Target, a TetR/AcrR family transcriptional regulator from Kribbella: MSVRVVPAQSLPGTTGAATPEQVLDTAAAVLAKDPAASLGQIALAARIGRTTLHKQFATRHDLLVGVASRALDISEAVVAAAPDDPDPLRRMVVDLLPFGAYLTLLTAQPEVFADDSITARTDALTAPIAAIVAGAGGVRPGVPDWWLVRSLHALMFTAWELVQGGWLAPRDAPDLVLSTFTGGVLTQ

Starting binder, a nanobody: QVQLQESGGGLVQAGGSLRLSCAASGSGVSTYVMGWYRQAPGKEREFVATIDSNGIANYADSVKGRFTISRDNAKNTVYLQMNSLKPEDTAVYYCAVLRINIFNPAVDIAYWGQGTQVTVSS

This is the structural model for those sequences.
Amino acid sequence: MSVRVVPAQSLPGTTGAATPEQVLDTAAAVLAKDPAASLGQIALAARIGRTTLHKQFATRHDLLVGVASRALDISEAVVAAAPDDPDPLRRMVVDLLPFGAYLTLLTAQPEVFADDSITARTDALTAPIAAIVAGAGGVRPGVPDWWLVRSLHALMFTAWELVQGGWLAPRDAPDLVLSTFTGGVLTQ
Amino acid sequence: QVQLQESGGGLVQAGGSLRLSCAASGSGVSTYVMGWYRQAPGKEREFVATIDSNGIANYADSVKGRFTISRDNAKNTVYLQMNSLKPEDTAVYYCAVLRINIFNPAVDIAYWGQGTQVTVSS
């Protein structure tokens, strides 16, 4: 089953009261472009009052942990579902790339990893992702799990940055990531 | 929190052998990269060997063929078998556990042991 998570900000008719998920999706997009963005800037982009945002997230740190938690919710769901697809590695890449703003946050906001739950959930993703990669065609001798996972993340992050900059078409990004990754780390 | 205890160092003649051990404690250690680094007097700490949770090992060129790293995940213990020792192998050997963050390398964590002295006399 393919997991599809649609950011609430992108849906027609969602300019009224924002759900916590809609606020987090907006925050991820704002922080991807401006890592130093304030709660006020995020509230403005989400079209809610500062008091409303503060009721949902007491501090900027709480908001960042919330965004990181949603990034992990998405990642965990995609990784859990990918083995059901005939091509699990491709399914995982295709399903994660649209959420590149979340990849940017995890890369740009290291303070979220001071939260024990965020760190433990992140550590737990390594083995399932490595298994998906290994199942795609066997891993070249001498390539450790952490290289597989980190290099795949780096390619996806780079592809997403180039899409954001207008240099790479969104429809081309998954195949570029996959061809680069599998040609370098897989035997087949 | 990861805690590391090395053992097995000592004095040995050139051509001899030693086996280093490092017991690791802490939640999740069986999934981390484990390894050995060494620091000779007046030199920077240098990589010797690592082994991941699946047993994939990597070695510095200077020790390849002479040293073997292995791990026992049930005991959370990493071993370094050092054969054909040379005076150049004289150093303090440090056990390391590397917690790799898959999203952000700036927050990778290296836990270090206290070190164990290996001295190879000519």

The site comprised several target helices and a loop around Gly142. The binder's CDR3 lay against a largely hydrophobic surface flanked by target Asp123 and Arg150, while CDR2 met the loop and target Asp145. Numbering is sequential along each chain and follows no antibody scheme. All structures and binding effects described here were inferred by computation, not observed.

## Mutant 1

Y32F/I56L/N101A was predicted to impair binding relative to the starting design, the initial baseline. Binder Tyr32 had grazed target Asp123, Ile56 had rested on target Gly142, and Asn101 had contacted target Phe113 and Arg150. The mutations removed polar groups and moved a side-chain branch, but the mutant could not be placed reliably, leaving the cause unclear.

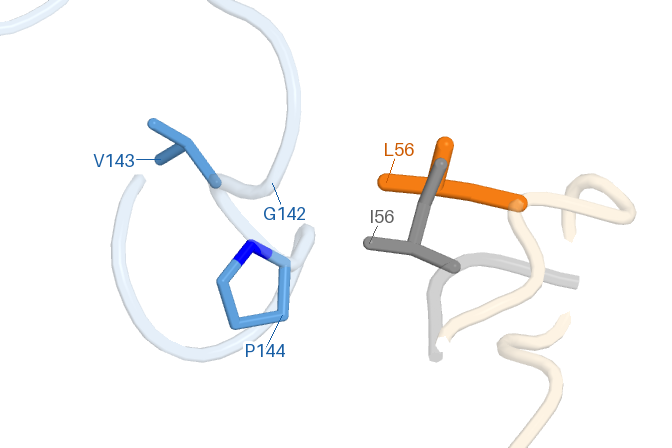
I56L beside target Gly142, Val143 and Pro144, with the old side chain gray, the new one orange and target residues blue. Here and below, any dashes link polar atoms that lie close in one sampled model; the text counts only contacts that most of the models share.

## Mutant 2

The predicted effect of T31W/V33P, both in CDR1, was negative. Binder Thr31 had lacked a steady contact, and Val33 had only brushed target Trp146. No dependable binding geometry emerged to show how the bulky indole or the backbone-restricting proline was accommodated.

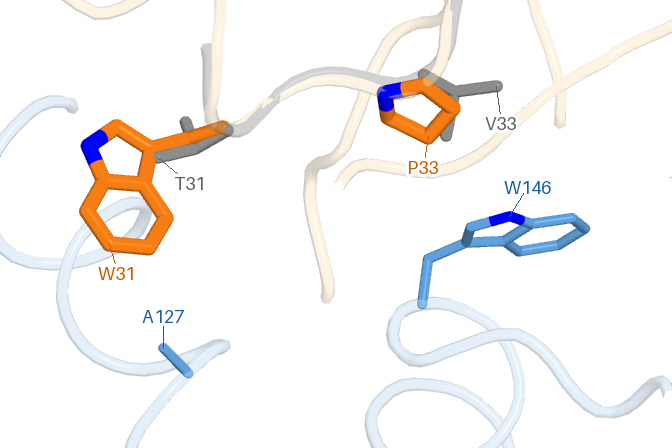
T31W/V33P laid onto the baseline pose, near target Ala127 and Trp146.

## Mutant 3

T31W/I56V was predicted to destabilize the complex. It enlarged binder residue 31 and trimmed a carbon from the side chain touching target Gly142. The resulting model was too uncertain to implicate either mutation.

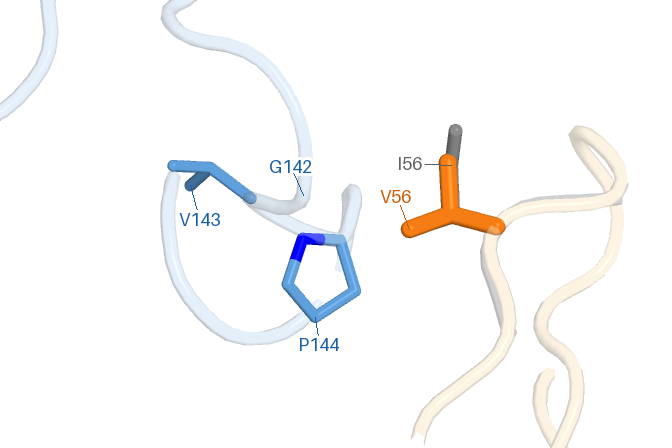
I56V beside target Gly142, Val143 and Pro144.

## Mutant 4

For T31W/A110I, the predicted effect was negative. Both mutations added hydrophobic bulk where the binder had made no steady contact, and the mutant's position on the target remained unresolved.

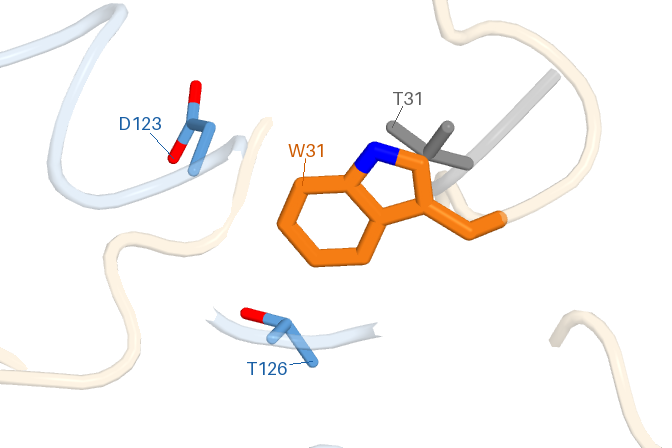
T31W near target Asp123 and Thr126.

## Mutant 5

T31W/D52A/R99K was predicted to improve binding greatly. Binder Trp31 now spread across target Thr126, Ala130, Asp145, Trp146 and Val149. Binder Lys99 formed a salt bridge with target Asp123, against which arginine had merely packed.

In CDR2, Asp52 had hydrogen-bonded to the backbone of target Asp145, bringing two negative charges close together. Its replacement, alanine, packed against target Pro144. Relief of that repulsion may have let the tryptophan settle, since the earlier Trp31 mutants had all retained Asp52. This mutant became the baseline.

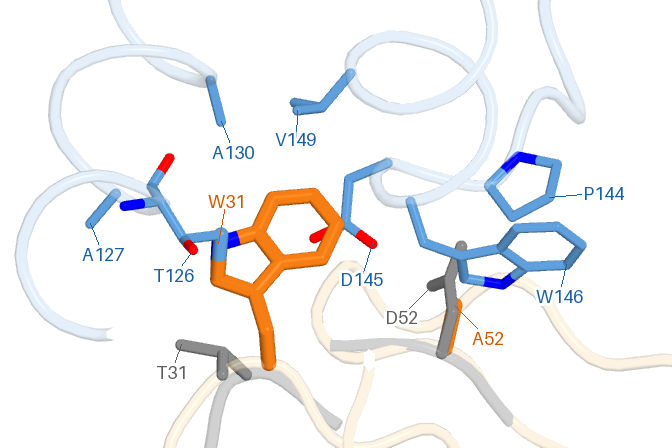
T31W/D52A, with the old binder laid onto the new pose, near target Thr126, Ala130, Pro144, Asp145 and Trp146.

## Mutant 6

K99R/I100L left predicted binding essentially unchanged and was not retained. Binder Arg99 kept the salt bridge to target Asp123, and Leu100, like isoleucine, lay against target Trp146, although Trp31 lost some packing. Preserving charge at one position and hydrophobic size at the other apparently sufficed.

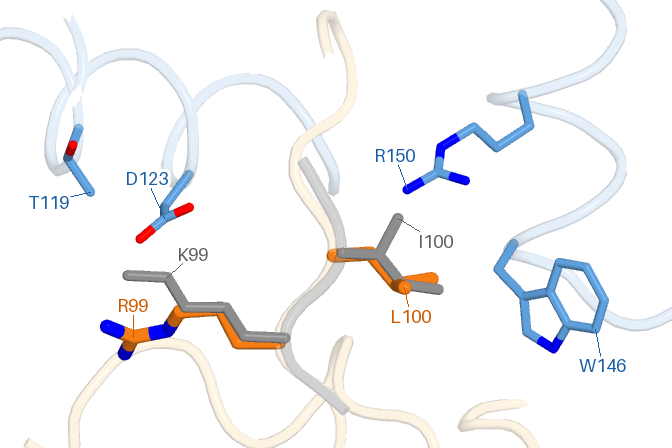
K99R/I100L with target Thr119, Asp123, Trp146 and Arg150.

## Mutant 7

G28V/I100V was predicted to impair binding. Binder residue 28 lost its faint contact with target Asp123. The shorter Val100 no longer packed against target Trp146 and only grazed target Arg150, while binder Phe103 lost target Leu72 and Leu125. Valine may have lacked the necessary reach, though replacing the flexible glycine could also have mattered.

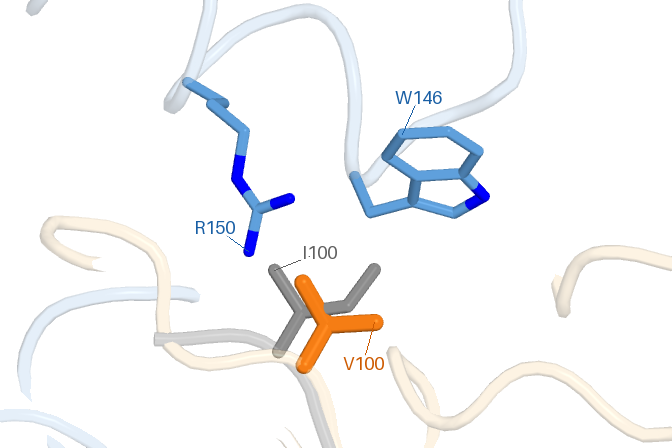
I100V near target Trp146 and Arg150.

## Mutant 8

The predicted effect of V33Q/P105Y/D108W was strongly negative. In the baseline, binder Val33 had packed against target Trp146, while Pro105 had rested on target Arg150 and Asp108 had paired with its charge. No reliable complex was obtained, but losing that salt bridge and crowding the arginine with aromatic rings were plausible causes.

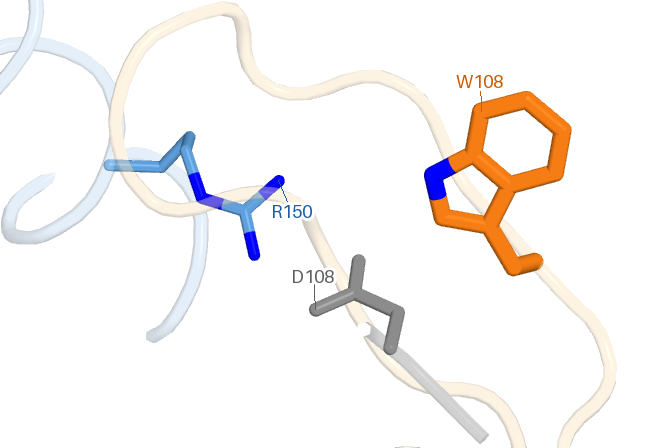
D108W laid onto the baseline pose, beside target Arg150.

## Mutant 9

V33Y/D108R was predicted to destabilize the complex severely. Binder Tyr33 hydrogen-bonded to target Trp146, and the charge reversal at 108 exchanged a salt bridge with target Arg150 for one with target Asp123. The binder shifted, separating Trp31 from target Trp146 and Val149, and Ala52 from target Pro144. The new polar contacts apparently could not repay the lost packing.

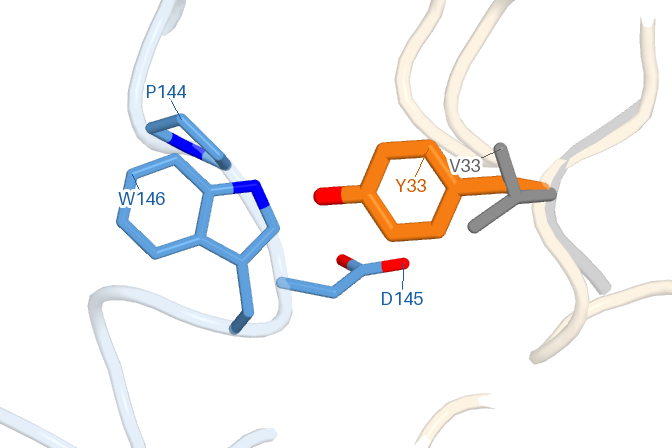
V33Y near target Pro144, Asp145 and Trp146, with the old binder laid onto the new pose.

## Mutant 10

S53D/F103L was predicted to impair binding greatly. Binder Ser53 had hydrogen-bonded to target Asp145, and Phe103 had nestled among target Leu72, Leu106, Phe113, Thr122 and Leu125. The mutant's placement was uncertain, but aspartate probably introduced repulsion, and leucine may have underfilled the hydrophobic pocket.

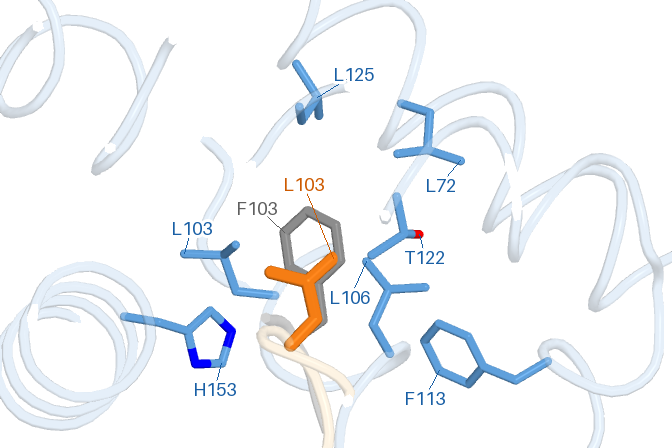
F103L among target Leu72, Leu106, Phe113, Thr122 and Leu125.

## Mutant 11

With A52W/I100L/N104Y, the predicted effect was strongly negative. Binder Asn104 had hydrogen-bonded to the backbone of target Leu106 and Thr107, and Ala52 had sat against target Pro144. No trustworthy arrangement emerged. Because Leu100 had been tolerated in mutant 6, the large rings at 52 and 104 were the likelier causes.

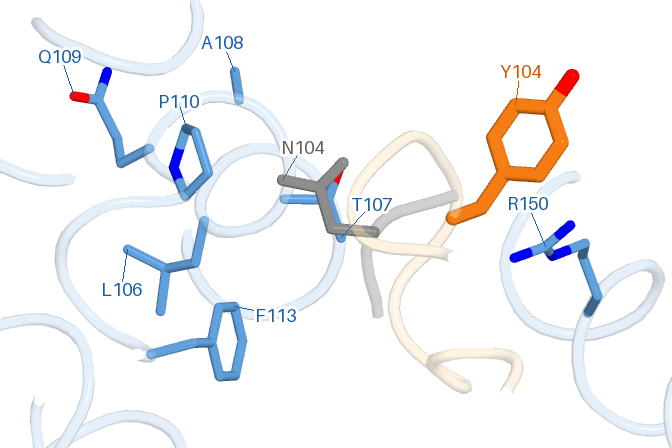
N104Y near target Leu106, Thr107, Pro110 and Phe113.

## Mutant 12

V33P/I56V was predicted to stabilize the complex. Binder Pro33 preserved the packing against target Trp146, and Val56 touched target Val143 as well as Gly142 and Pro144. Compact side chains may have fitted more closely here, although binder Trp31 and Phe103 each lost some contact. Both mutations had appeared in unfavorable mutants earlier, suggesting that their value depended on the surrounding sequence. They were carried into the baseline.

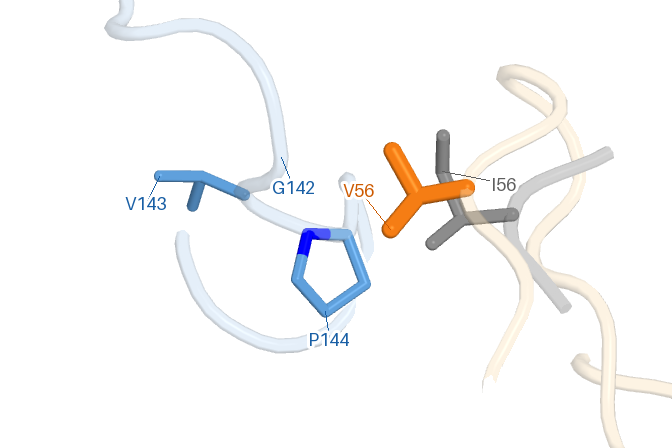
I56V against target Gly142, Val143 and Pro144.

## Mutant 13

I100M/N104R/D108Y was predicted to impair binding sharply. It altered the side chain on target Trp146, removed the amide bonded to target Leu106 and Thr107, and eliminated the charge paired with target Arg150. Those polar losses could have explained the result, but the new contacts could not be modelled with confidence.

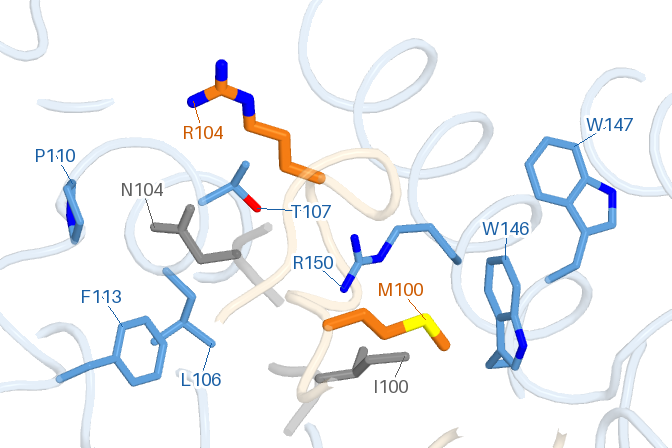
I100M/N104R laid onto the baseline pose, near target Leu106, Thr107, Trp146 and Arg150.

## Mutant 14

The double reversion W31T/A52D had a strongly negative predicted effect. Binder Thr31 touched target Pro144 and hydrogen-bonded to target Trp146, but lacked the indole's broad coverage. Binder Asp52 made no steady contact, and neighboring Ser53 and Asn54 lost hydrogen bonds to the target. This supported the importance of Trp31 and Ala52 as a pair, without separating their contributions.

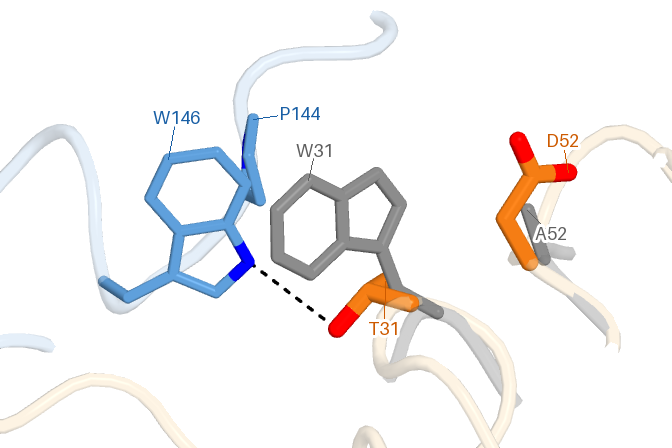
W31T/A52D near target Pro144 and Trp146, with the old binder laid onto the new pose.

## Mutant 15

V56L/P105N was predicted to destabilize the complex greatly. Binder Val56 had fitted the target loop from Gly142 to Pro144, and Pro105 had lain against target Arg150. Leucine may have fitted poorly, or asparagine may have loosened CDR3; the model was too uncertain to tell.

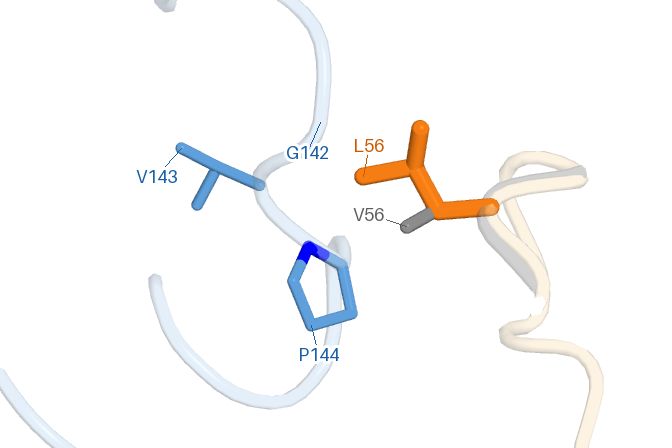
V56L laid onto the baseline pose, beside target Gly142, Val143 and Pro144.

## Mutant 16

For I102G/P105G, the predicted effect was strongly negative. Binder Ile102 had packed against target Thr122, Leu125, Thr126 and Val149. The glycines removed this side chain and the proline ring on target Arg150, probably costing both packing and loop rigidity. No convincing binding mode was found.

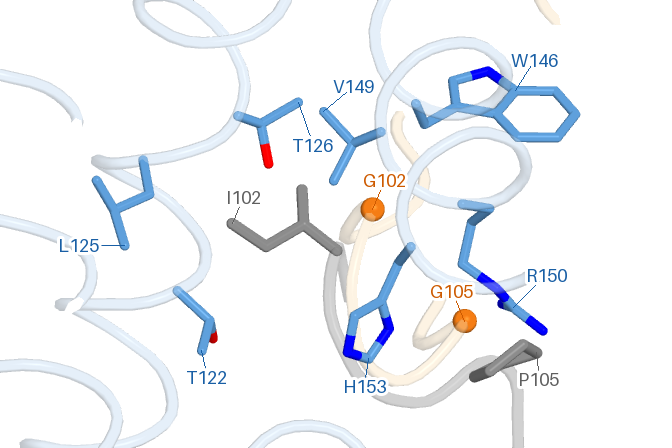
I102G/P105G near target Thr122, Leu125, Thr126, Val149 and Arg150.

## Mutant 17

I109K/A110I was predicted to improve binding. Neither CDR3 position touched the target steadily before or after mutation, although binder Asn104 gained packing against target Pro110. An indirect effect on loop shape was possible, but the contacts did not establish a cause. Both mutations joined the baseline.

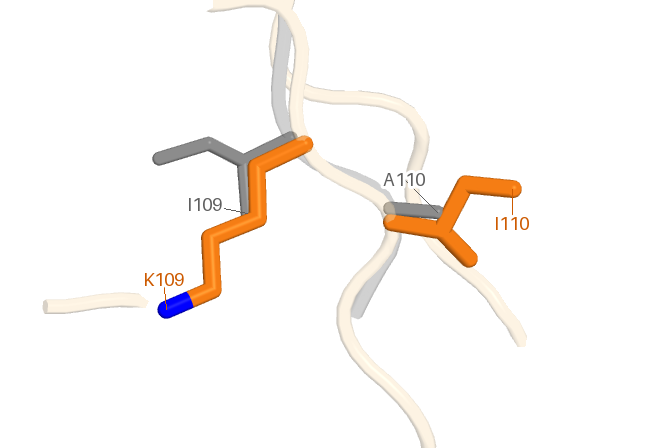
I109K/A110I, with no target residue close enough to be drawn.

## The resulting design

Mutant 17 was the best design overall, carrying T31W/V33P/D52A/I56V/R99K/I109K/A110I. Its complex was modelled confidently, and its predicted binding was far better than that of the starting nanobody.

Final sequence: QVQLQESGGGLVQAGGSLRLSCAASGSGVSWYPMGWYRQAPGKEREFVATIASNGVANYADSVKGRFTISRDNAKNTVYLQMNSLKPEDTAVYYCAVLKINIFNPAVDKIYWGQGTQVTVSS

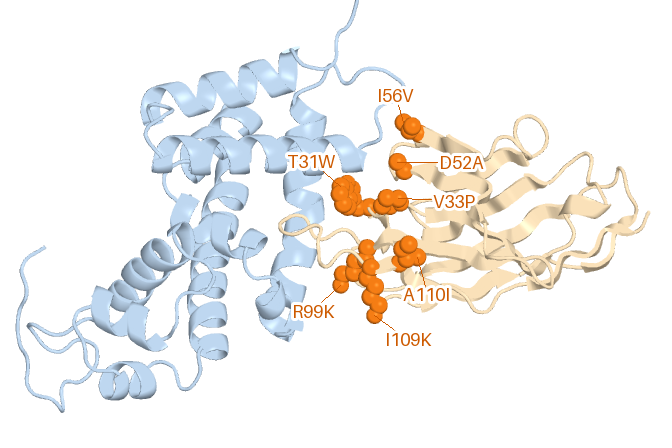
The final complex, with the target pale blue, the binder pale orange and side chains that differ from the start as orange spheres.

The predictions favored broad hydrophobic packing against the target helices: binder Trp31, an aliphatic residue the size of isoleucine or leucine at 100, Ile102 and aromatic Phe103, supported by Pro33, Pro105 and Val107. Around this core, they favored a positive residue at 99 facing target Asp123, Asp108 facing target Arg150, and Asn104 bonding to the target backbone. CDR2 fared best with compact, uncharged side chains, Ala52 and Val56 for packing and Ser53 and Asn54 for hydrogen bonds.

Because mutations always came in groups, these individual preferences remained inferences. Within that limit, the predictions argued against acidic residues near target Asp145, bulky replacements at binder positions 52 and 104, smaller side chains in the hydrophobic core, and loss of the binder's Pro105 or its negative charge at 108.